Mutating a minibinder against a plant phosphatase regulatory subunit

The target is serine/threonine-protein phosphatase 6 regulatory subunit 2-like, from Mesangiospermae.

Target sequence, possibly a single domain: MFVVAFFFFFLQVETILDKDSYTLEELLDEDEIIQECKALNNRLINFLREKPQVEQLLRYIVEEADSDAEKKRTIKFPFIACEIFTCEVDIILRTLVDDRELMDLLFSFLEPDRNHSTQLAGYFSKVVICLLMRKTMPFMNYIQVSNLPY

Starting binder: MIEELRKRLEKILAKIADILFALIFKGSPGGKASQELAEEIDRAVAEALDEYIKQKEKEAAEQ

The two are predicted to dock like this:
Amino acid sequence: MFVVAFFFFFLQVETILDKDSYTLEELLDEDEIIQECKALNNRLINFLREKPQVEQLLRYIVEEADSDAEKKRTIKFPFIACEIFTCEVDIILRTLVDDRELMDLLFSFLEPDRNHSTQLAGYFSKVVICLLMRKTMPFMNYIQVSNLPY
Amino acid sequence: MIEELRKRLEKILAKIADILFALIFKGSPGGKASQELAEEIDRAVAEALDEYIKQKEKEAAEQ
């Protein structure tokens, strides 16, 4: 019984992916999500790499949650989003760095009127470091042509 | 072209440093982590710029 229960618990990400439909939030809420990203779970990565998912992950990091938002939105999901990007999965980072709209969204964090929390500033900085080190050339190409907020 | 890139990167770093430093100055929890992160991003930019320059020099030599 313990072996079966432990095995079933360990496969929760796969259980979500087996559904006819599922949401990004269901996956982000699973304890194994980061472990599965690091293991390069093909089905999970193929879902996360799509532009809508990358965009939402970025919004968790660069947009402050509403004052009445749940703790998942304010604490957990920004943390998980940062962890996903810093797993350094090539195709996820490629979706981000090669898309001008997504890079503009990322750097919107630097807009003059943006409120900055310690939590989100740290997550933003870690994502920028990751792109600098793992996607140097497309990152620099973006910097050269972008209209950066100041 | 490289000098313009360097200037753009310096502006970005200054803004990020200002944000991280303001958090330290306000006495926010994690001030040491913010300082370490500012130093880490500064090093990452230097290393990434060196890599960019090396790649551009390689491309020019192949022309």

Every structure and effect we discuss comes from a model's predictions, and none is measured.

1. We begin by changing the binder's Lys15 to Arg, and the model finds binding far less likely. In the first helix, lysine rests against the target's Tyr150. Arginine keeps that contact, reaches the target's Leu110 and hydrogen-bonds to its backbone. These gains do not explain the drop, and the starting design remains the incumbent.

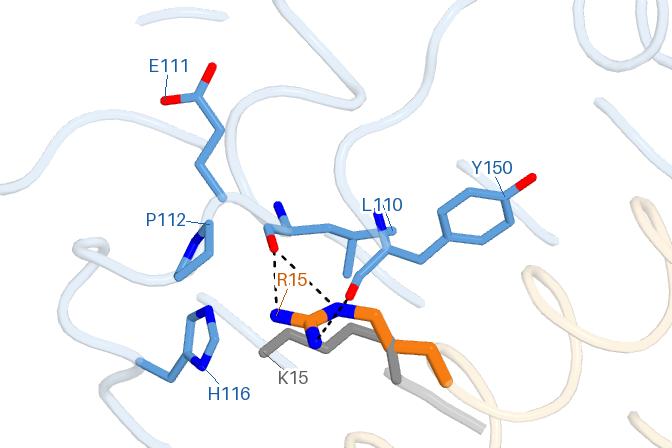
Lys15 to Arg, with the old side chain in gray, the new one in orange, and target residues including Leu110, His116 and Tyr150 in blue. In every panel, a dashed line is a polar contact in that particular model; a bond that most other predictions lack is treated as absent in the text.

2. Next we take Lys15 to Val. This binder, too, is far less likely to bind, by the model, which cannot place it reliably. Short, branched valine may fail to reach the target's Tyr150, although arginine's result shows that reach alone is not enough.

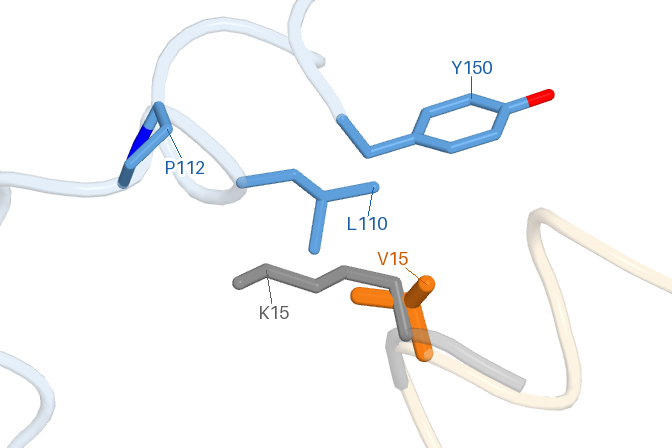
Lys15 to Val, near the target's Leu110, Pro112 and Tyr150.

3. Three mutations arrive in the second helix: Glu47 to Phe, Glu51 to Pro and Tyr52 to Ile. The predicted chance of binding falls sharply. The original residues cover the target's Met133, Thr136, Met137 and Met140, with the tyrosine hydrogen-bonding to Gln144. No dependable pose emerges. Proline may disrupt the helix and isoleucine cannot make that bond, but neither is tested alone.

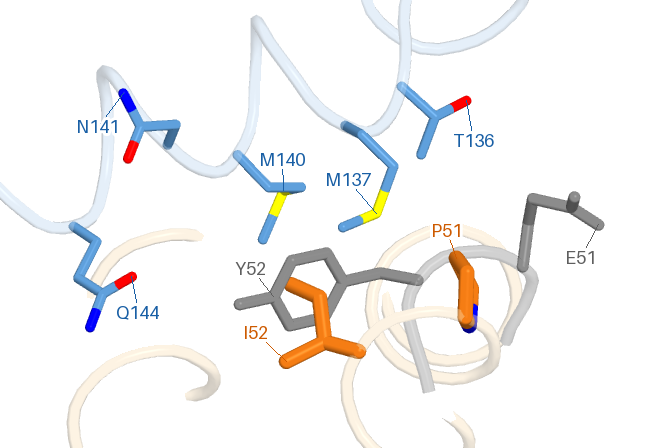
Tyr52 to Ile and Glu51 to Pro, beside the target's Thr136, Met137, Met140 and Gln144.

4. With Leu20 to Tyr, Leu37 to Phe and Ile41 to Leu, the model again judges binding much less likely. The old side chains lie, respectively, on the target's Ala121, on Gly122 and Ser125, and on Val128 and Ile129. The mutant's placement is uncertain. Two new rings might crowd this close-fitting helical surface.

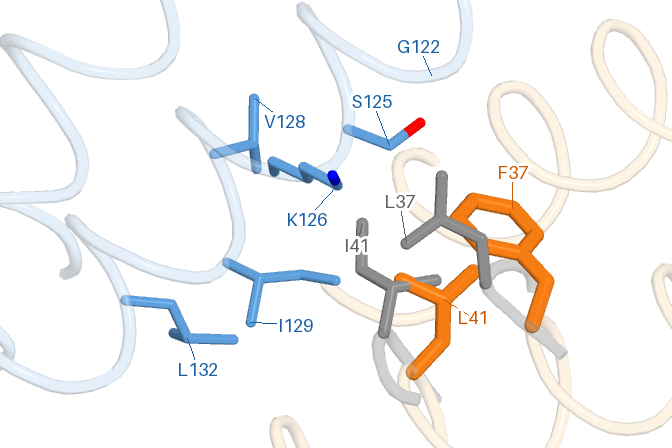
Leu37 to Phe and Ile41 to Leu, facing the target's Gly122, Ser125, Val128 and Ile129.

5. Changing Leu5 to Phe makes the design far less likely to bind, by the model. Leucine, early in the first helix, nestles against the target's Met140, Ile143 and Gln144. A rigid ring may not fit there, though we have no trustworthy pose in which to check.

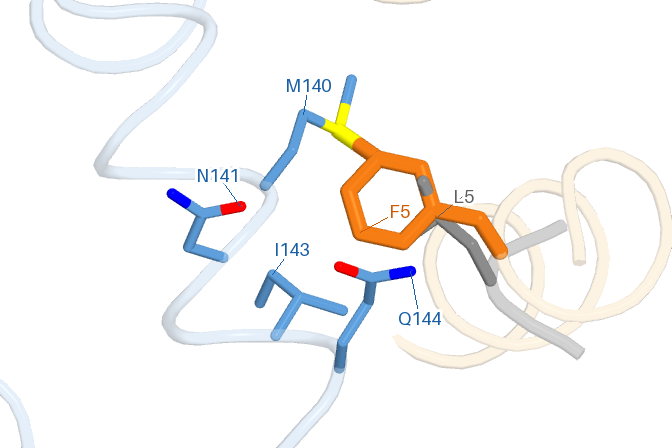
Leu5 to Phe, by the target's Met140, Ile143 and Gln144.

6. This step combines Ser34 to Tyr, Ala48 to Met and Tyr52 to Phe, and binding becomes much less likely in the prediction. In the incumbent, the serine grazes the target's Thr118 and the alanine sits on its Leu132. The model settles on no clear arrangement for the mutant. Added bulk could be responsible, as could losing the tyrosine hydroxyl and its bond to the target's Gln144.

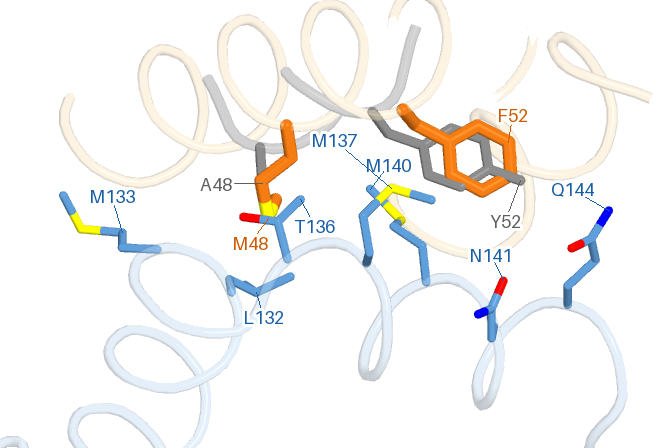
Tyr52 to Phe and Ala48 to Met, with the target's Leu132, Met137, Met140 and Gln144.

7. We change Lys11 to Trp, and the modelled likelihood of binding drops steeply. This first-helix lysine leans on the target's Tyr150. Tryptophan could in principle stack with tyrosine, yet no reliable complex appears. Perhaps this spot suits a flexible, charged chain better than a broad ring.

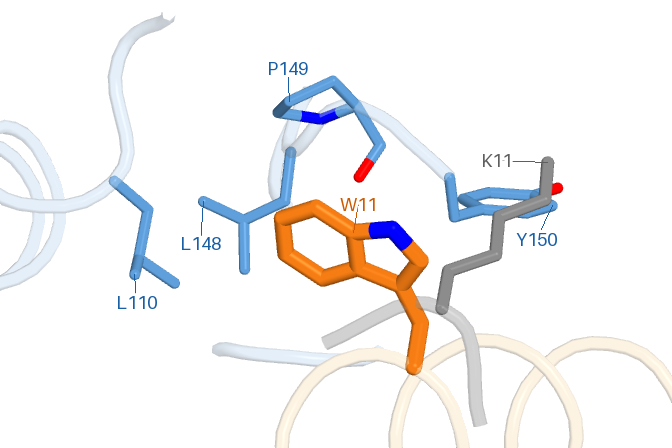
Lys11 to Trp, near the target's Leu148, Pro149 and Tyr150.

8. Now comes Ile12 to Leu, and the binder is more likely to bind, by the model. Isoleucine touches the target's Ile143 and Leu148. Leucine instead meets Phe107 and Tyr150, and its backbone hydrogen-bonds to Tyr150. Moving the branch one carbon outward seems to fit these aromatic neighbors better, and leucine also favors a helix. This design becomes the incumbent.

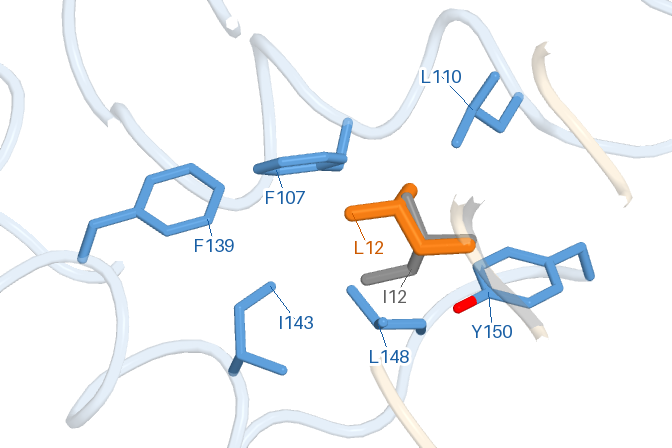
Ile12 to Leu, among the target's Phe107, Ile143, Leu148 and Tyr150.

9. On that background we make Lys15 to Arg, Ile19 to Ala and Ile24 to Val. The model rates binding more likely, and all three are carried forward. Lysine by now touches the target's Leu110 and Tyr150; arginine keeps both and adds hydrogen bonds to the Leu110 backbone and His116. Alanine maintains contact with that histidine, and valine, in the binder's loop, gains the target's Thr118. Meanwhile the binder's Leu23 leaves the target's Ser117 and Thr118, and Leu12 loses its backbone bond. Arginine alone hurt in step 1, so its surroundings may matter, but we cannot assign the credit.

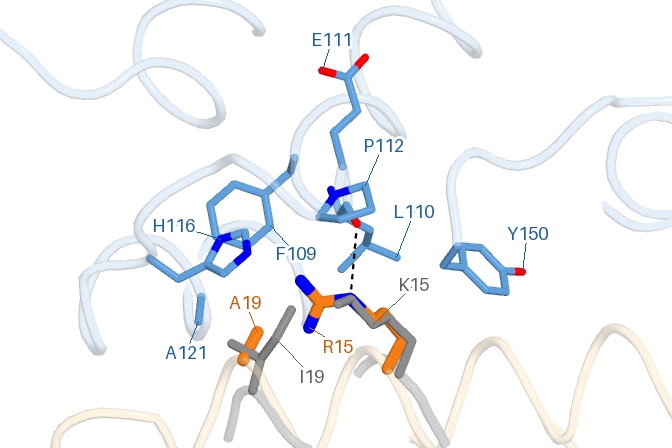
Lys15 to Arg and Ile19 to Ala, with the target's Leu110, His116 and Tyr150.

10. Ala19 to Leu, Glu40 to Asp and Ile41 to Val together leave the binder far less likely to bind, by the model. Leucine adds the target's Phe109 to its His116 contact, while aspartate only brushes Ile129 and valine loses Val128. The binder's Ile16 also comes off the target's Leu110, and Leu23 replaces Val24 on the target's Thr118. Extra bulk in one helix and shorter reach in the other may unsettle the fit.

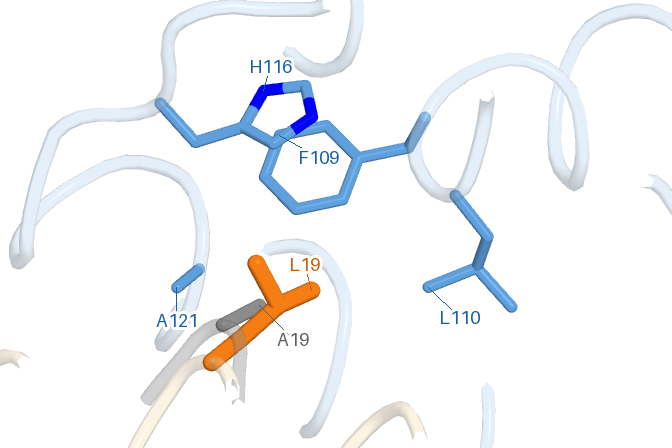
Ala19 to Leu, beside the target's Phe109, Leu110 and His116.

11. We try Gly30 to Glu, Ala48 to Gly and Glu51 to Lys. Binding is predicted to be about as likely as before, so the incumbent stays. Glutamate skims the target's Thr118, glycine gives up Leu132, and lysine hydrogen-bonds to Thr136. The binder's Ala44 and Glu47 both lose the target's Met133, and Ala44 loses Ile129 too. The changes may offset one another, or simply matter little.

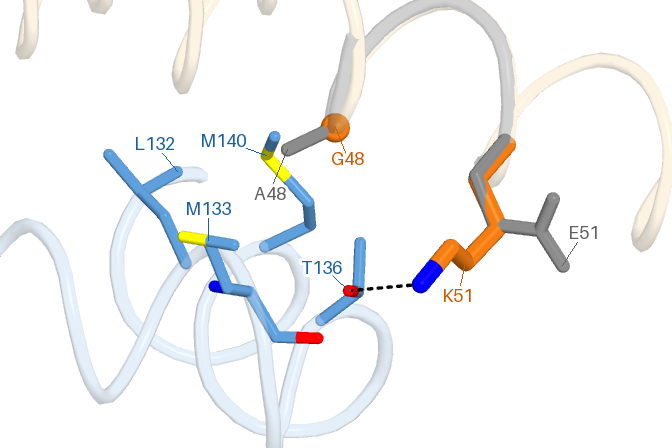
Ala48 to Gly and Glu51 to Lys, opposite the target's Leu132, Met133 and Thr136.

12. Val45 to Ile leaves the modelled chance of binding essentially unchanged, and we keep valine. Both side chains reach from the second helix to the target's Leu132, so the extra carbon appears tolerated. Nearby, the binder's Ile41 trades the target's Val128 for Ser125, and Ala44 slips off the target's Ile129.

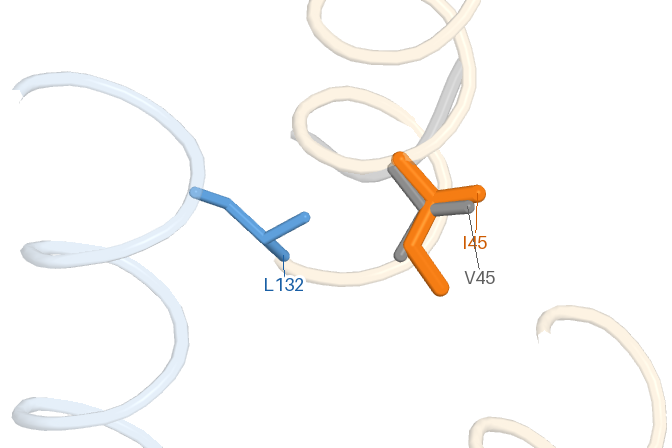
Val45 to Ile, against the target's Leu132.

13. After Ser34 to His, the model considers the design much less likely to bind. Serine only just reaches the target's Thr118, and histidine holds no lasting contact. Yet the whole pose moves: the binder's Leu5 leaves the target's Met140, Ile143 and Gln144, which its Leu9, Leu12 and Leu13 pick up. The local contacts do not explain this, though a larger residue might alter how the binder's helices sit.

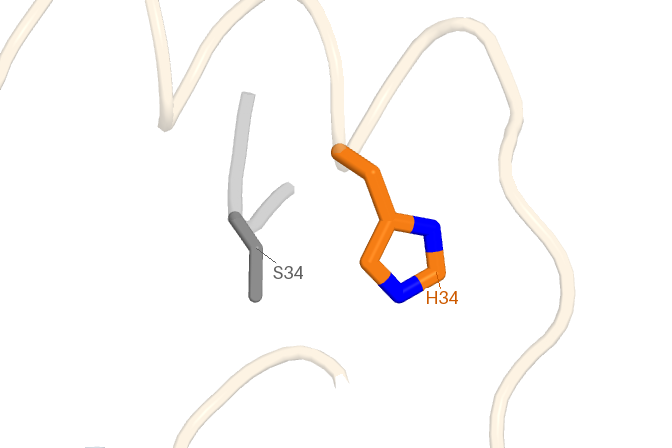
Ser34 to His, with the old binder laid onto the new pose and no target residue close enough to draw.

14. Here we take Leu37 to Tyr, which lowers the predicted likelihood of binding greatly. The incumbent's leucine lies on the target's Gly122 and Lys126; tyrosine retains both and adds Ser125. Elsewhere, despite some gains, the binder's Leu12, Val24 and Ile41 lose the target's Tyr150, Thr118 and Val128, respectively. A ring here may lever the binder out of position, which would also fit step 4.

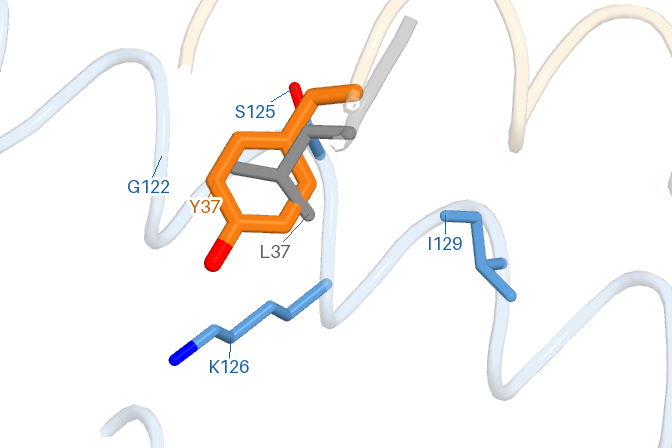
Leu37 to Tyr, over the target's Gly122, Ser125 and Lys126.

15. With Ala44 to Val, binding is far less likely, by the model. Alanine's methyl group tucks among the target's Ile129, Leu132 and Met133. The mutant has no convincing pose, and we can infer that this hydrophobic spot probably lacks room for a branched side chain.

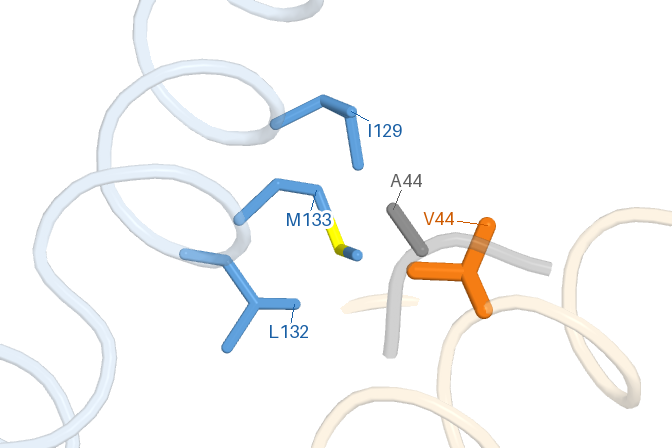
Ala44 to Val, amid the target's Ile129, Leu132 and Met133.

16. Ala48 to Gly, now on its own, makes binding neither more nor less likely in the model, and alanine stays. Glycine lets go of the target's Leu132 and faintly touches Thr136 and Met140, while the binder's Ala44 and Glu47 lose the target's Met133. This methyl group appears dispensable.

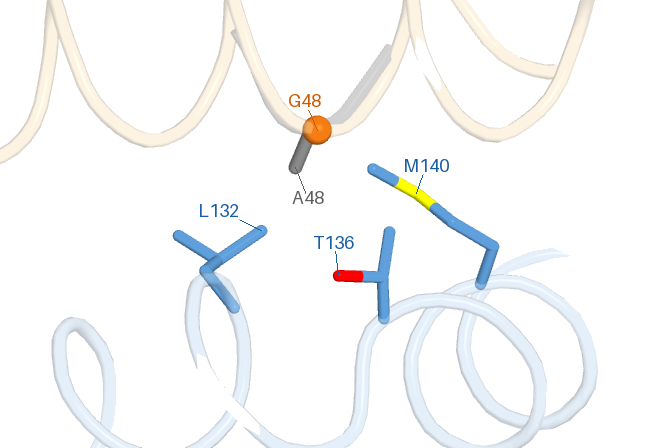
Ala48 to Gly, near the target's Leu132, Thr136 and Met140.

17. We change Lys56 to Pro, and the predicted prospect of binding plunges. Lysine, late in the second helix, hardly meets the target's Met137, yet the mutant cannot be placed with confidence. Proline lacks the backbone hydrogen a helix needs, so it may distort the stretch carrying the binder's Tyr52 and Gln55.

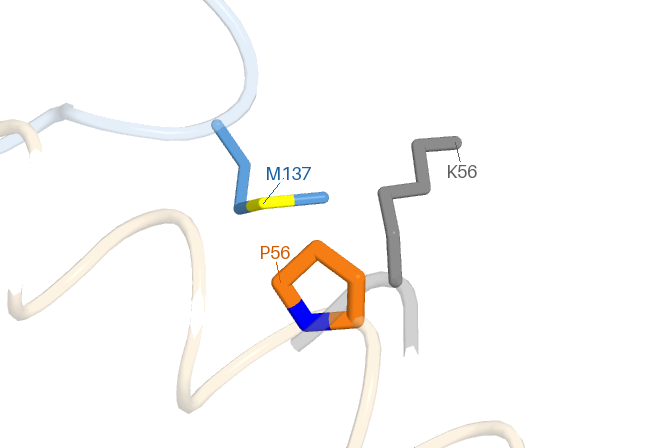
Lys56 to Pro, by the target's Met137.

18. Gln35 to Val, Ile41 to Val and Glu47 to Lys give a design about as likely to bind, by the model, and the incumbent holds. Position 35 makes no consistent contact either way, and lysine lies on the target's Met133 as glutamate does. Val41 keeps the target's Ile129 but loses Val128, and the binder's Ile16 again leaves the target's Leu110. Since this valine is tolerated here, suspicion for step 10 shifts toward the other two mutations, or their combination with it.

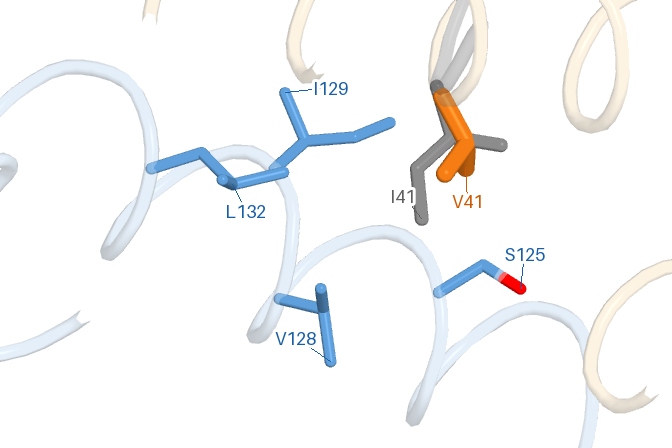
Ile41 to Val, alongside the target's Ser125, Val128 and Ile129.

19. We make Glu10 to Ala, Ala48 to Gly and Glu51 to Lys. The model sees much the same chance of binding, and none is adopted. Position 10 has no stable target contact, glycine again releases the target's Leu132, and the binder's Glu47 loses the target's Met133. Lysine rests on the target's Thr136, this time without a hydrogen bond, suggesting that either charge can serve there.

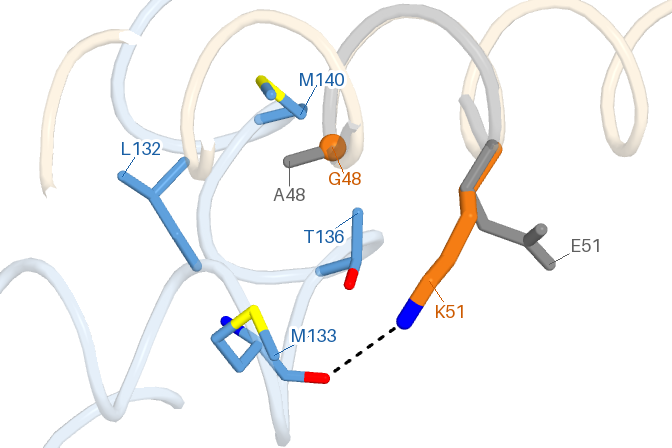
Ala48 to Gly and Glu51 to Lys, with the target's Leu132, Thr136 and Met140.

The best design is the incumbent from step 9, carrying Ile12 to Leu, Lys15 to Arg, Ile19 to Ala and Ile24 to Val. By the model, it is far more likely to bind than the start, and its interface is predicted with confidence.

Final binder: MIEELRKRLEKLLARIADALFALVFKGSPGGKASQELAEEIDRAVAEALDEYIKQKEKEAAEQ

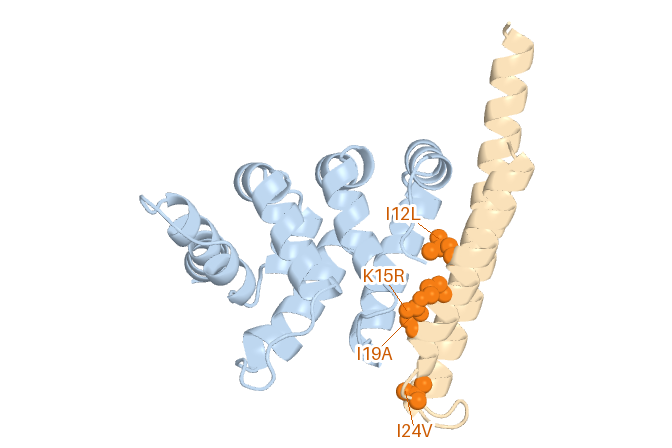
The whole final complex, with the target in pale blue, the binder in pale orange and the side chains that differ from the start as orange spheres.

So what does this target want? On the binder's first helix, the predictions favor leucine at 5 against the target's Met140 and Ile143, leucine at 12 against Phe107 and Tyr150, and lysine at 11 beside Tyr150. They favor arginine at 15, bonding to the target's Leu110 and His116, in company with Leu12, Ala19 and Val24. The binder's Arg8, Leu9, Ile16 and Leu20 also make contacts, though none is tested alone.

On the second helix, they favor leucine at 37, a branched aliphatic residue at 41 and 45, and alanine at 44, covering the target's helix from Gly122 to Met133. The binder's Tyr52 is worth keeping for its bond to the target's Gln144, although it only ever changes alongside other residues. Positions 47 and 51 appear to accept either charge, and 48 accepts glycine.

The predictions argue against rings at binder positions 5, 11, 34 and 37, extra bulk at 44, and proline in the second helix. Above all, they favor a close fit, since an added contact can accompany a design that is much less likely to bind.